# Fitting an antibody Fv to a RelE/ParE family toxin

The site on this bacterial type II toxin-antitoxin system RelE/ParE family toxin mixes aromatic rings, leucines and prolines with charged side chains, mostly on loops. A binder has to cover the nonpolar surface without stranding polar groups away from water.

Target sequence: MHELIFTPQADADLREIENNPSQRNILKAVRKCLGLLETNLRHPSLETHEFRSLKGLNGEKVYEAYVQQKTPGAYRVFWYYGPERGMITIVAITPHP

Starting Fv: VH: QVQLQQSGPRLVRPSQTLSLTCAISGDSVSSSSVAWSWIRQSPSRGLEWLGRTYYSGRWYNDYAVSVKSRITVNPDTSRNQFTLQLNSVTPEDTALYYCARDYYYDDSTYFDYWGQGTLVTVSS VL: QSALTQPASVSGSPGQSITISCTGTSSDGGQILVVSWYQQHPDKAPKVLLYDVSKRPSGVSSRFSGSKSGNTASLTISGLQAEDQADYHCSSLVLPGTWVFGGGTKLTVL

Co-folded model of the target and the binder:
Amino acid sequence: MHELIFTPQADADLREIENNPSQRNILKAVRKCLGLLETNLRHPSLETHEFRSLKGLNGEKVYEAYVQQKTPGAYRVFWYYGPERGMITIVAITPHP
Amino acid sequence: QVQLQQSGPRLVRPSQTLSLTCAISGDSVSSSSVAWSWIRQSPSRGLEWLGRTYYSGRWYNDYAVSVKSRITVNPDTSRNQFTLQLNSVTPEDTALYYCARDYYYDDSTYFDYWGQGTLVTVSS
Amino acid sequence: QSALTQPASVSGSPGQSITISCTGTSSDGGQILVVSWYQQHPDKAPKVLLYDVSKRPSGVSSRFSGSKSGNTASLTISGLQAEDQADYHCSSLVLPGTWVFGGGTKLTVL
Repeated sequence: MHELIFTPQADADLREIENNPSQRNILKAVRKCLGLLETNLRHPSLETHEFRSLKGLNGEKVYEAYVQQKTPGAYRVFWYYGPERGMITIVAITPHP
Repeated sequence: QVQLQQSGPRLVRPSQTLSLTCAISGDSVSSSSVAWSWIRQSPSRGLEWLGRTYYSGRWYNDYAVSVKSRITVNPDTSRNQFTLQLNSVTPEDTALYYCARDYYYDDSTYFDYWGQGTLVTVSS
Repeated sequence: QSALTQPASVSGSPGQSITISCTGTSSDGGQILVVSWYQQHPDKAPKVLLYDVSKRPSGVSSRFSGSKSGNTASLTISGLQAEDQADYHCSSLVLPGTWVFGGGTKLTVL
């Protein structure tokens, strides 16, 4: 189980989804994904893998987890371990191409 | 083979809107796993990423903080192109403007195709 | 101000190896640990040489190599040739879909 820390960018991303009525299904999927990251970080449905073009502030590996399994345009949650043990930092929530 | 062809006026007066177009061949502006960016270059600032548009179930934009209040990047699916509009320009917006494809491959991303560049001068 | 610091210029003679550095600054957070490198000849658009610090796209010569140590990435050009005379730019993501570039380095081949 991990404590989730949101960057200002991740908070803004989540608010944008929350405030868009056309994205209610995306919002449900994002909340489920965040719940899995908090409780079962290695859950297979996340299809977690490293996003190599980005690192955390101290060189941490950045991972992407799929919000909606399967499609290239699916929303992802970008995250890294830290800043402290038992924490993960949510960097962005975006439909990265 | 992907090619990006730019067009637009090369002289713009201060306070007006700079508008440029980037026509795409060999790919679709709505293609997945890519995004379509504008990048500019000046002697004083070097290369500067301005913003992008991309399609992922709907159209999205990302803009650099430095221009966020003045920039719009729009796709045009019927003509397979995307545009830059930069409002309220000043002489500091004088630069060589490039469009570029932001390519996502092997969990990595970089700009793999660039337009030919358009030198835009902002002057009275 | 650029978030990535590069030397303004470097020079070398044909056949030598040269290295161009790209250093992240603390003012922009330190996410400057994964870089791409672009080569730009006069009056031409930039062309990607390396991504992910050291990976070469298809068609890029193995004379171009990349490495990282701490907060500094390096582009090394071995067997320097006249056509390597160009500007070289490093770039990095700050966030997904948000890019910064270094100030650029002019390489002169003597």

The structures and binding effects here come from a structure prediction model, so they are plausible estimates and not measurements. Numbering is sequential along each chain. Binder residues are marked VH or VL, and unmarked residues belong to the target.

## 1. VL G29M

VL Gly29, in CDR-L1, only grazes Leu57. Once G29M is made, the predicted interaction with the target is severely undermined, and the start remains the working design. The variant has no reliable pose, but the loop may need glycine's small size or backbone freedom.

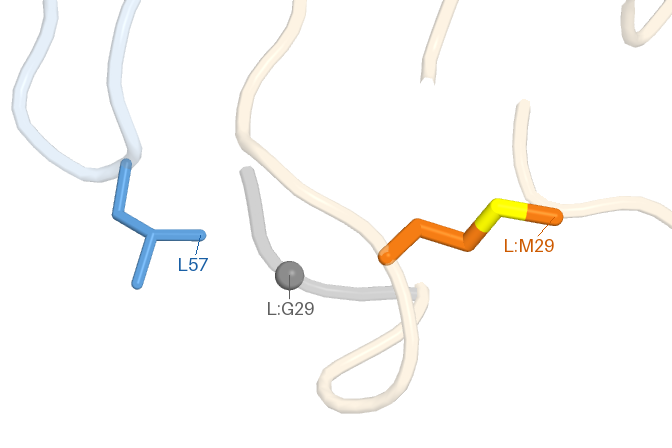
VL G29M laid onto the earlier pose near Leu57, with the old residue gray, the new one orange and the target blue. The close-ups each come from a single predicted structure, whose polar contacts are dashed; the description keeps to bonds found in a majority of the models.

## 2. VH Y104V

VH Tyr104, in CDR-H3, rests against Phe51 and Pro97 and hydrogen-bonds to Glu64. For predicted binding, Y104V is detrimental, so tyrosine stays. The new contacts are uncertain, though a short, branched valine probably cannot span the surface that the ring covers.

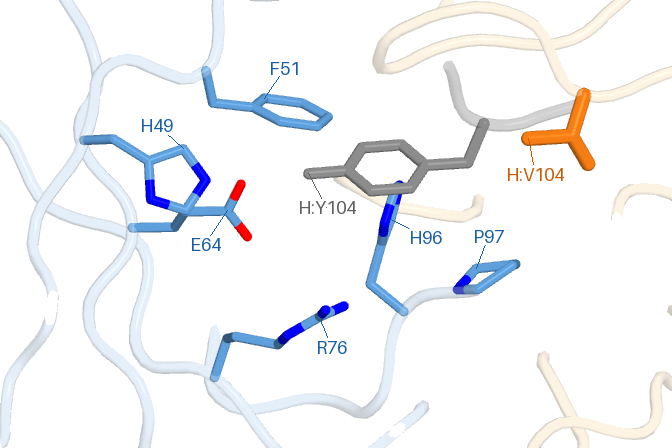
VH Y104V with Phe51, Glu64, His96 and Pro97.

## 3. VL G30Y

VL Gly30, in CDR-L1, lightly brushes Leu57. Comparing G30Y with the working design, the predicted advantage goes to the working design, which is kept. No dependable pose emerges. A bulky ring may be hard to accommodate without reshaping the loop.

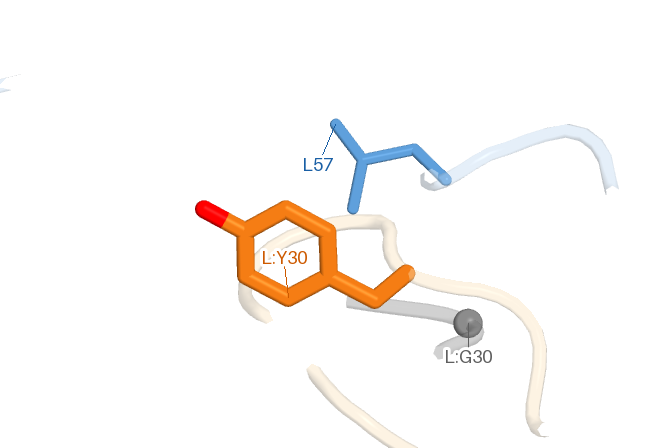
VL G30Y laid onto the earlier pose near Leu57.

## 4. VL P96Q

VL Pro96, in CDR-L3, sits against Leu54, Phe78 and Ala92. P96Q is worth a look because it greatly impairs predicted binding, and proline is retained. The model cannot place this variant with confidence. A compact, rigid ring likely suits this hydrophobic patch better than a flexible amide does.

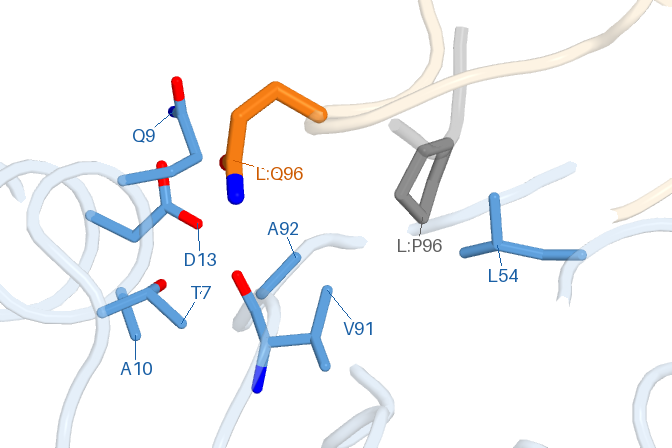
VL P96Q laid onto the earlier pose near Gln9, Leu54, Val91 and Ala92.

## 5. VL L93H

VL Leu93, also in CDR-L3, lies against Phe51 and Ser53. In terms of predicted binding, the L93H variant is impaired and is set aside. Its pose is unresolved, but a flat, polar imidazole plausibly fits beside Phe51 less well than leucine.

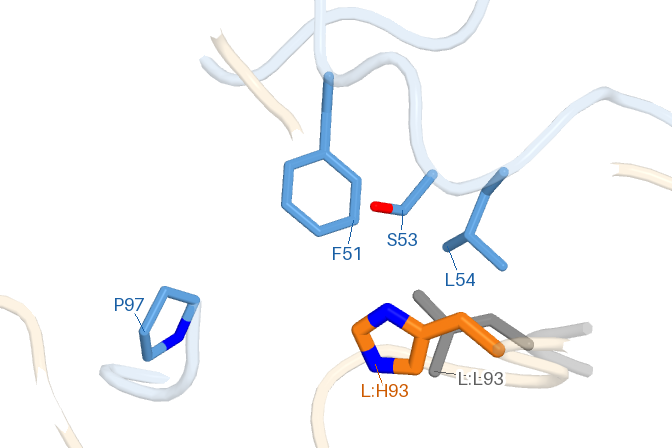
VL L93H with Phe51, Ser53, Leu54 and Pro97.

## 6. VH Y54F

VH Tyr54, in CDR-H2, hydrogen-bonds to Thr94 and leans on Pro95. In the modelled complex, the Y54F variant binds more favorably than the working design and replaces it.

The phenylalanine gives up the hydrogen bond and lies along Pro95, His96 and Pro97. Elsewhere, VH Tyr60 gains contact with Ala74 and the VH Asp106 backbone hydrogen-bonds to Arg52, while VH Ser56 loses its bond to the Gly73 backbone. Removing the hydroxyl may free the ring to settle against the target's C-terminal end.

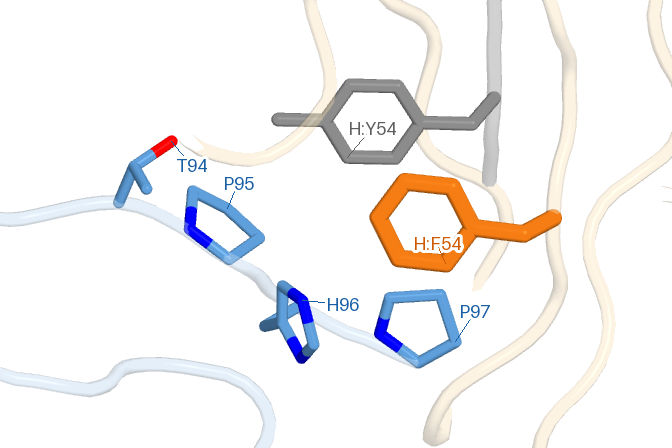
VH Y54F with Thr94, Pro95, His96 and Pro97.

## 7. VH S108A

VH Ser108, in CDR-H3, makes only glancing contact with Arg52 and Ser53. Once S108A is made, the predicted interaction is essentially preserved, and the working design keeps serine. Alanine just skims Ser53, suggesting that the hydroxyl contributes little here.

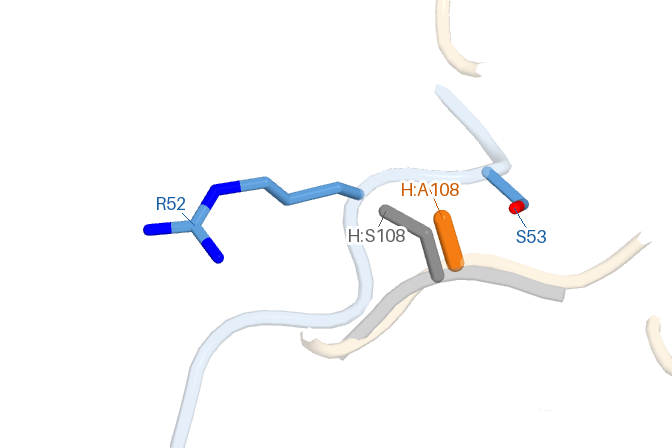
VH S108A with Arg52 and Ser53.

## 8. VH S56L

VH Ser56, in CDR-H2, now rests on Ala74. For computed binding, S56L is strongly detrimental and is not adopted. Leucine reaches Gly73, Ala74 and Pro97, but VH Phe54 and VH Tyr104 lose contact with His96. Its bulk may disturb the seating of those rings.

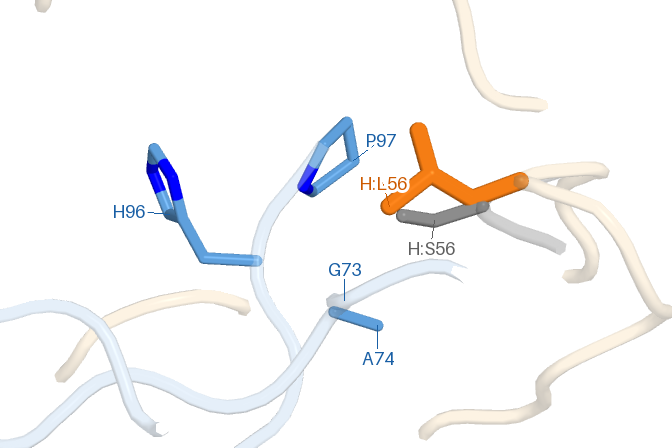
VH S56L with Gly73, Ala74, His96 and Pro97.

## 9. VL L93F

L93F puts an aromatic ring where VL Leu93 meets Phe51 and Ser53. In predicted binding, the advantage goes to the working design by a wide margin, so leucine stays. Without a trustworthy pose the cause is uncertain, but hydrophobicity alone seems insufficient, and shape probably matters too.

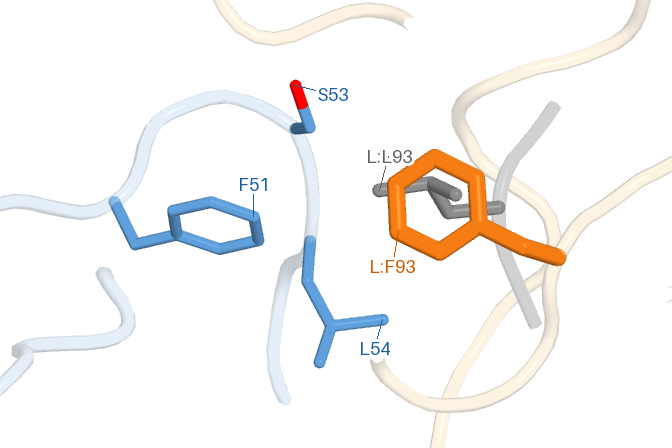
VL L93F with Phe51, Ser53 and Leu54.

## 10. VL L93N

L93N offers Phe51 and Ser53 a polar amide, branched much like VL Leu93. The mutation is notable because it sharply impairs modelled binding, and it is dropped. Asparagine leaves Phe51 and scarcely reaches Ser53 and Leu54. VH Tyr60 gains contact with Tyr75 and VH Lys68 forms a salt bridge with Glu16, but these apparently cannot replace the lost nonpolar packing.

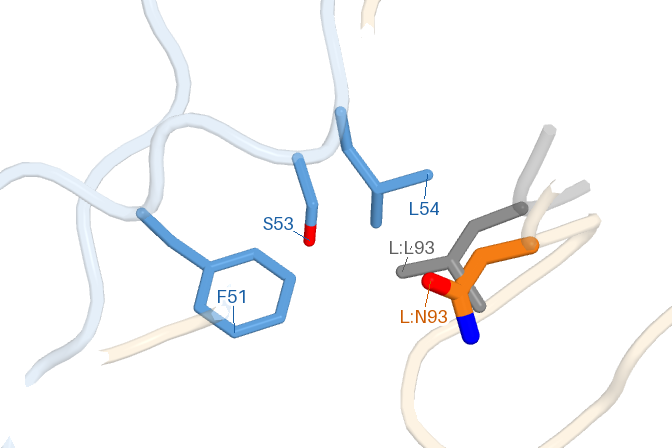
VL L93N with Phe51, Ser53 and Leu54.

## 11. VL I32Q

VL Ile32, in CDR-L1, contacts Gly59. Binding-wise, the I32Q variant is predicted to be greatly improved, and it becomes the working design, retaining VH Y54F.

Glutamine keeps the Gly59 contact and also lies against Lys55, although the VH Asp106 backbone bond to Arg52 disappears. A longer side chain with a polar tip probably suits this charged loop better than a branched hydrocarbon.

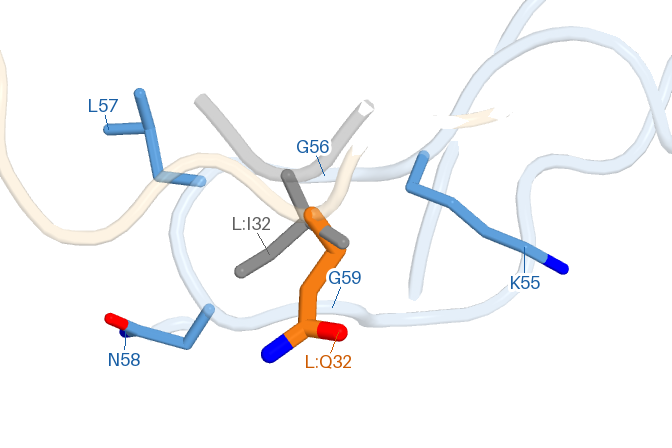
VL I32Q with the target loop from Lys55 to Gly59.

## 12. VL L93S

L93S shortens VL Leu93, which still sits on Phe51 and Ser53. Once it is made, the computed interaction is badly undermined, so the working design stands. Serine only brushes Ser53 and Leu54. VH Tyr104 trades Pro97 for Phe51 and hydrogen bonds to His49 and Glu64. As with asparagine, new polar contacts elsewhere seem unable to make up for leucine's fit.

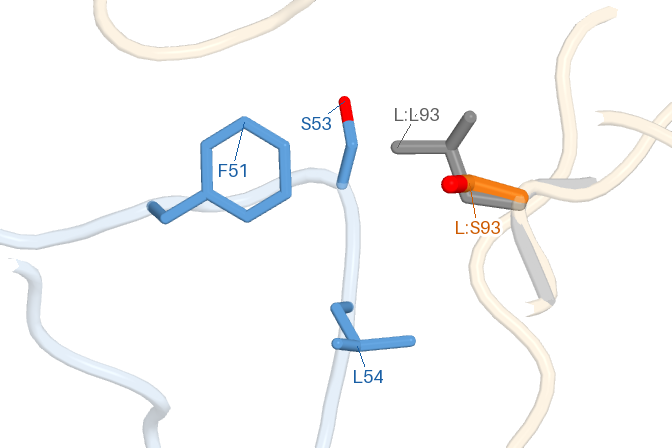
VL L93S with Phe51, Ser53 and Leu54.

## 13. VL P96Y

P96Y enlarges VL Pro96 at the patch formed by Leu54, Phe78 and Ala92. In the modelled complex, this variant binds far less favorably than the working design and is discarded.

Tyrosine touches Phe51, Phe78, Thr94 and His96, hydrogen-bonding to the last, but abandons Leu54 and Ala92. The VH Asp106 backbone bond to Arg52 returns, while VH Arg52 loses Pro97 and VL Leu95 loses Gln9. The larger ring probably cannot occupy proline's niche.

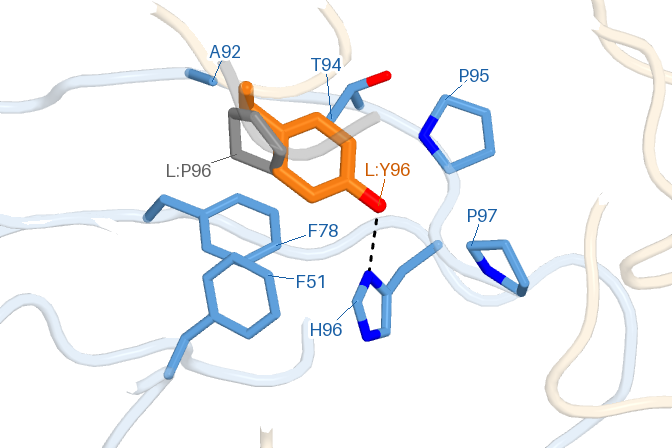
VL P96Y with Phe51, Phe78, Ala92, Thr94 and His96.

## 14. VL L95Q

VL Leu95, in CDR-L3, touches Gln9 on a target helix. For predicted binding, L95Q is about neutral and is not carried forward. Glutamine maintains that contact, and the VH Asp106 backbone regains its bond to Arg52. This position appears to accept either polar or nonpolar character.

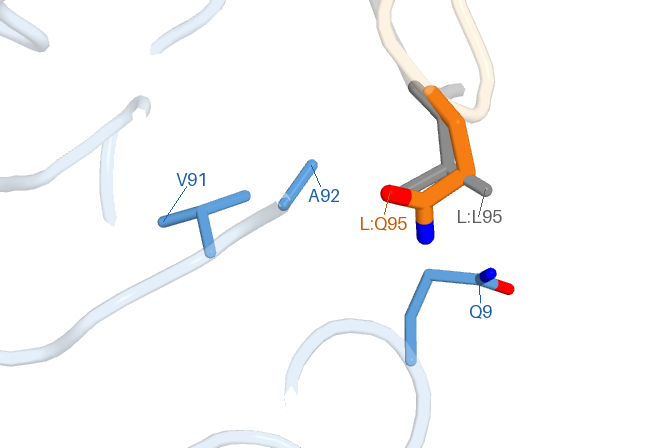
VL L95Q with Gln9, Val91 and Ala92.

## 15. VH R52F

VH Arg52, in CDR-H2, lies against the target's final residue, Pro97. Between R52F and the working design, the predicted advantage lies heavily with the working design, so arginine stays.

Phenylalanine makes no consistent target contact. VL Val34 gains Leu54, VL Pro96 gains Thr94, and VL Asp52 hydrogen-bonds to Ser53, evidently without compensating. Arginine's reach, or its charge near the chain terminus, may be what matters.

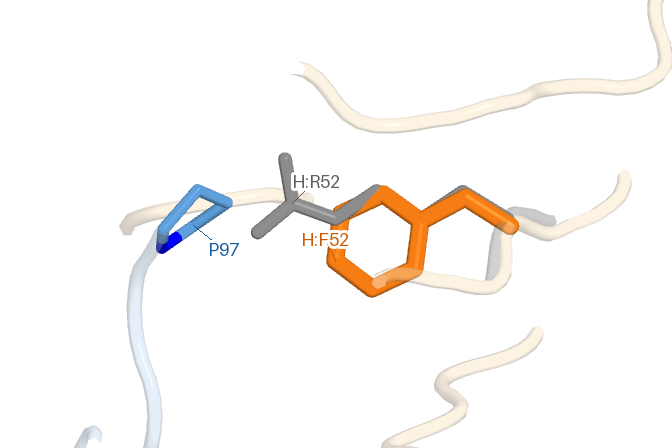
VH R52F with Pro97.

## The best design

The best design carries VH Y54F and VL I32Q. It is predicted to bind far better than the start, with a confidently modelled interface.

Final Fv: VH: QVQLQQSGPRLVRPSQTLSLTCAISGDSVSSSSVAWSWIRQSPSRGLEWLGRTFYSGRWYNDYAVSVKSRITVNPDTSRNQFTLQLNSVTPEDTALYYCARDYYYDDSTYFDYWGQGTLVTVSS VL: QSALTQPASVSGSPGQSITISCTGTSSDGGQQLVVSWYQQHPDKAPKVLLYDVSKRPSGVSSRFSGSKSGNTASLTISGLQAEDQADYHCSSLVLPGTWVFGGGTKLTVL

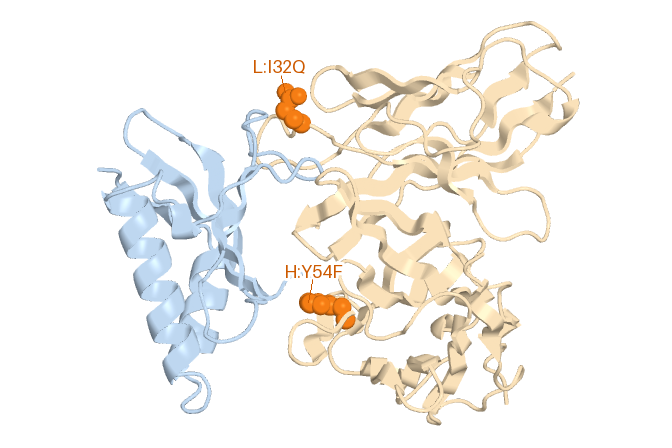
The final complex, with the target pale blue, the binder pale orange and the VH Y54F and VL I32Q side chains as orange spheres.

## What this target wants from a binder

The predictions favor closely fitted nonpolar side chains in CDR-L3: VL Leu93 against Phe51, and VL Pro96 against Leu54, Phe78 and Ala92. Along Pro95 to Pro97, they favor the rings of VH Phe54 and VH Tyr104 and the long VH Arg52, with a small VH Ser56 nearby. Beside Lys55 and Gly59, polar VL Gln32 is preferred to isoleucine. Backbone hydrogen bonds from VH Asp107 to Arg52 and from VH Thr109 to Ser53 also line the modelled interface, though no variant tests them.

VH Ser108 and VL Leu95 tolerate the mutations tried. The predictions argue against bulk at VL Gly29, VL Gly30 or VH Ser56, against shrinking VH Tyr104, and against replacing VL Leu93, VL Pro96 or VH Arg52. They give little reward for extra hydrogen bonds that come at the expense of snug packing.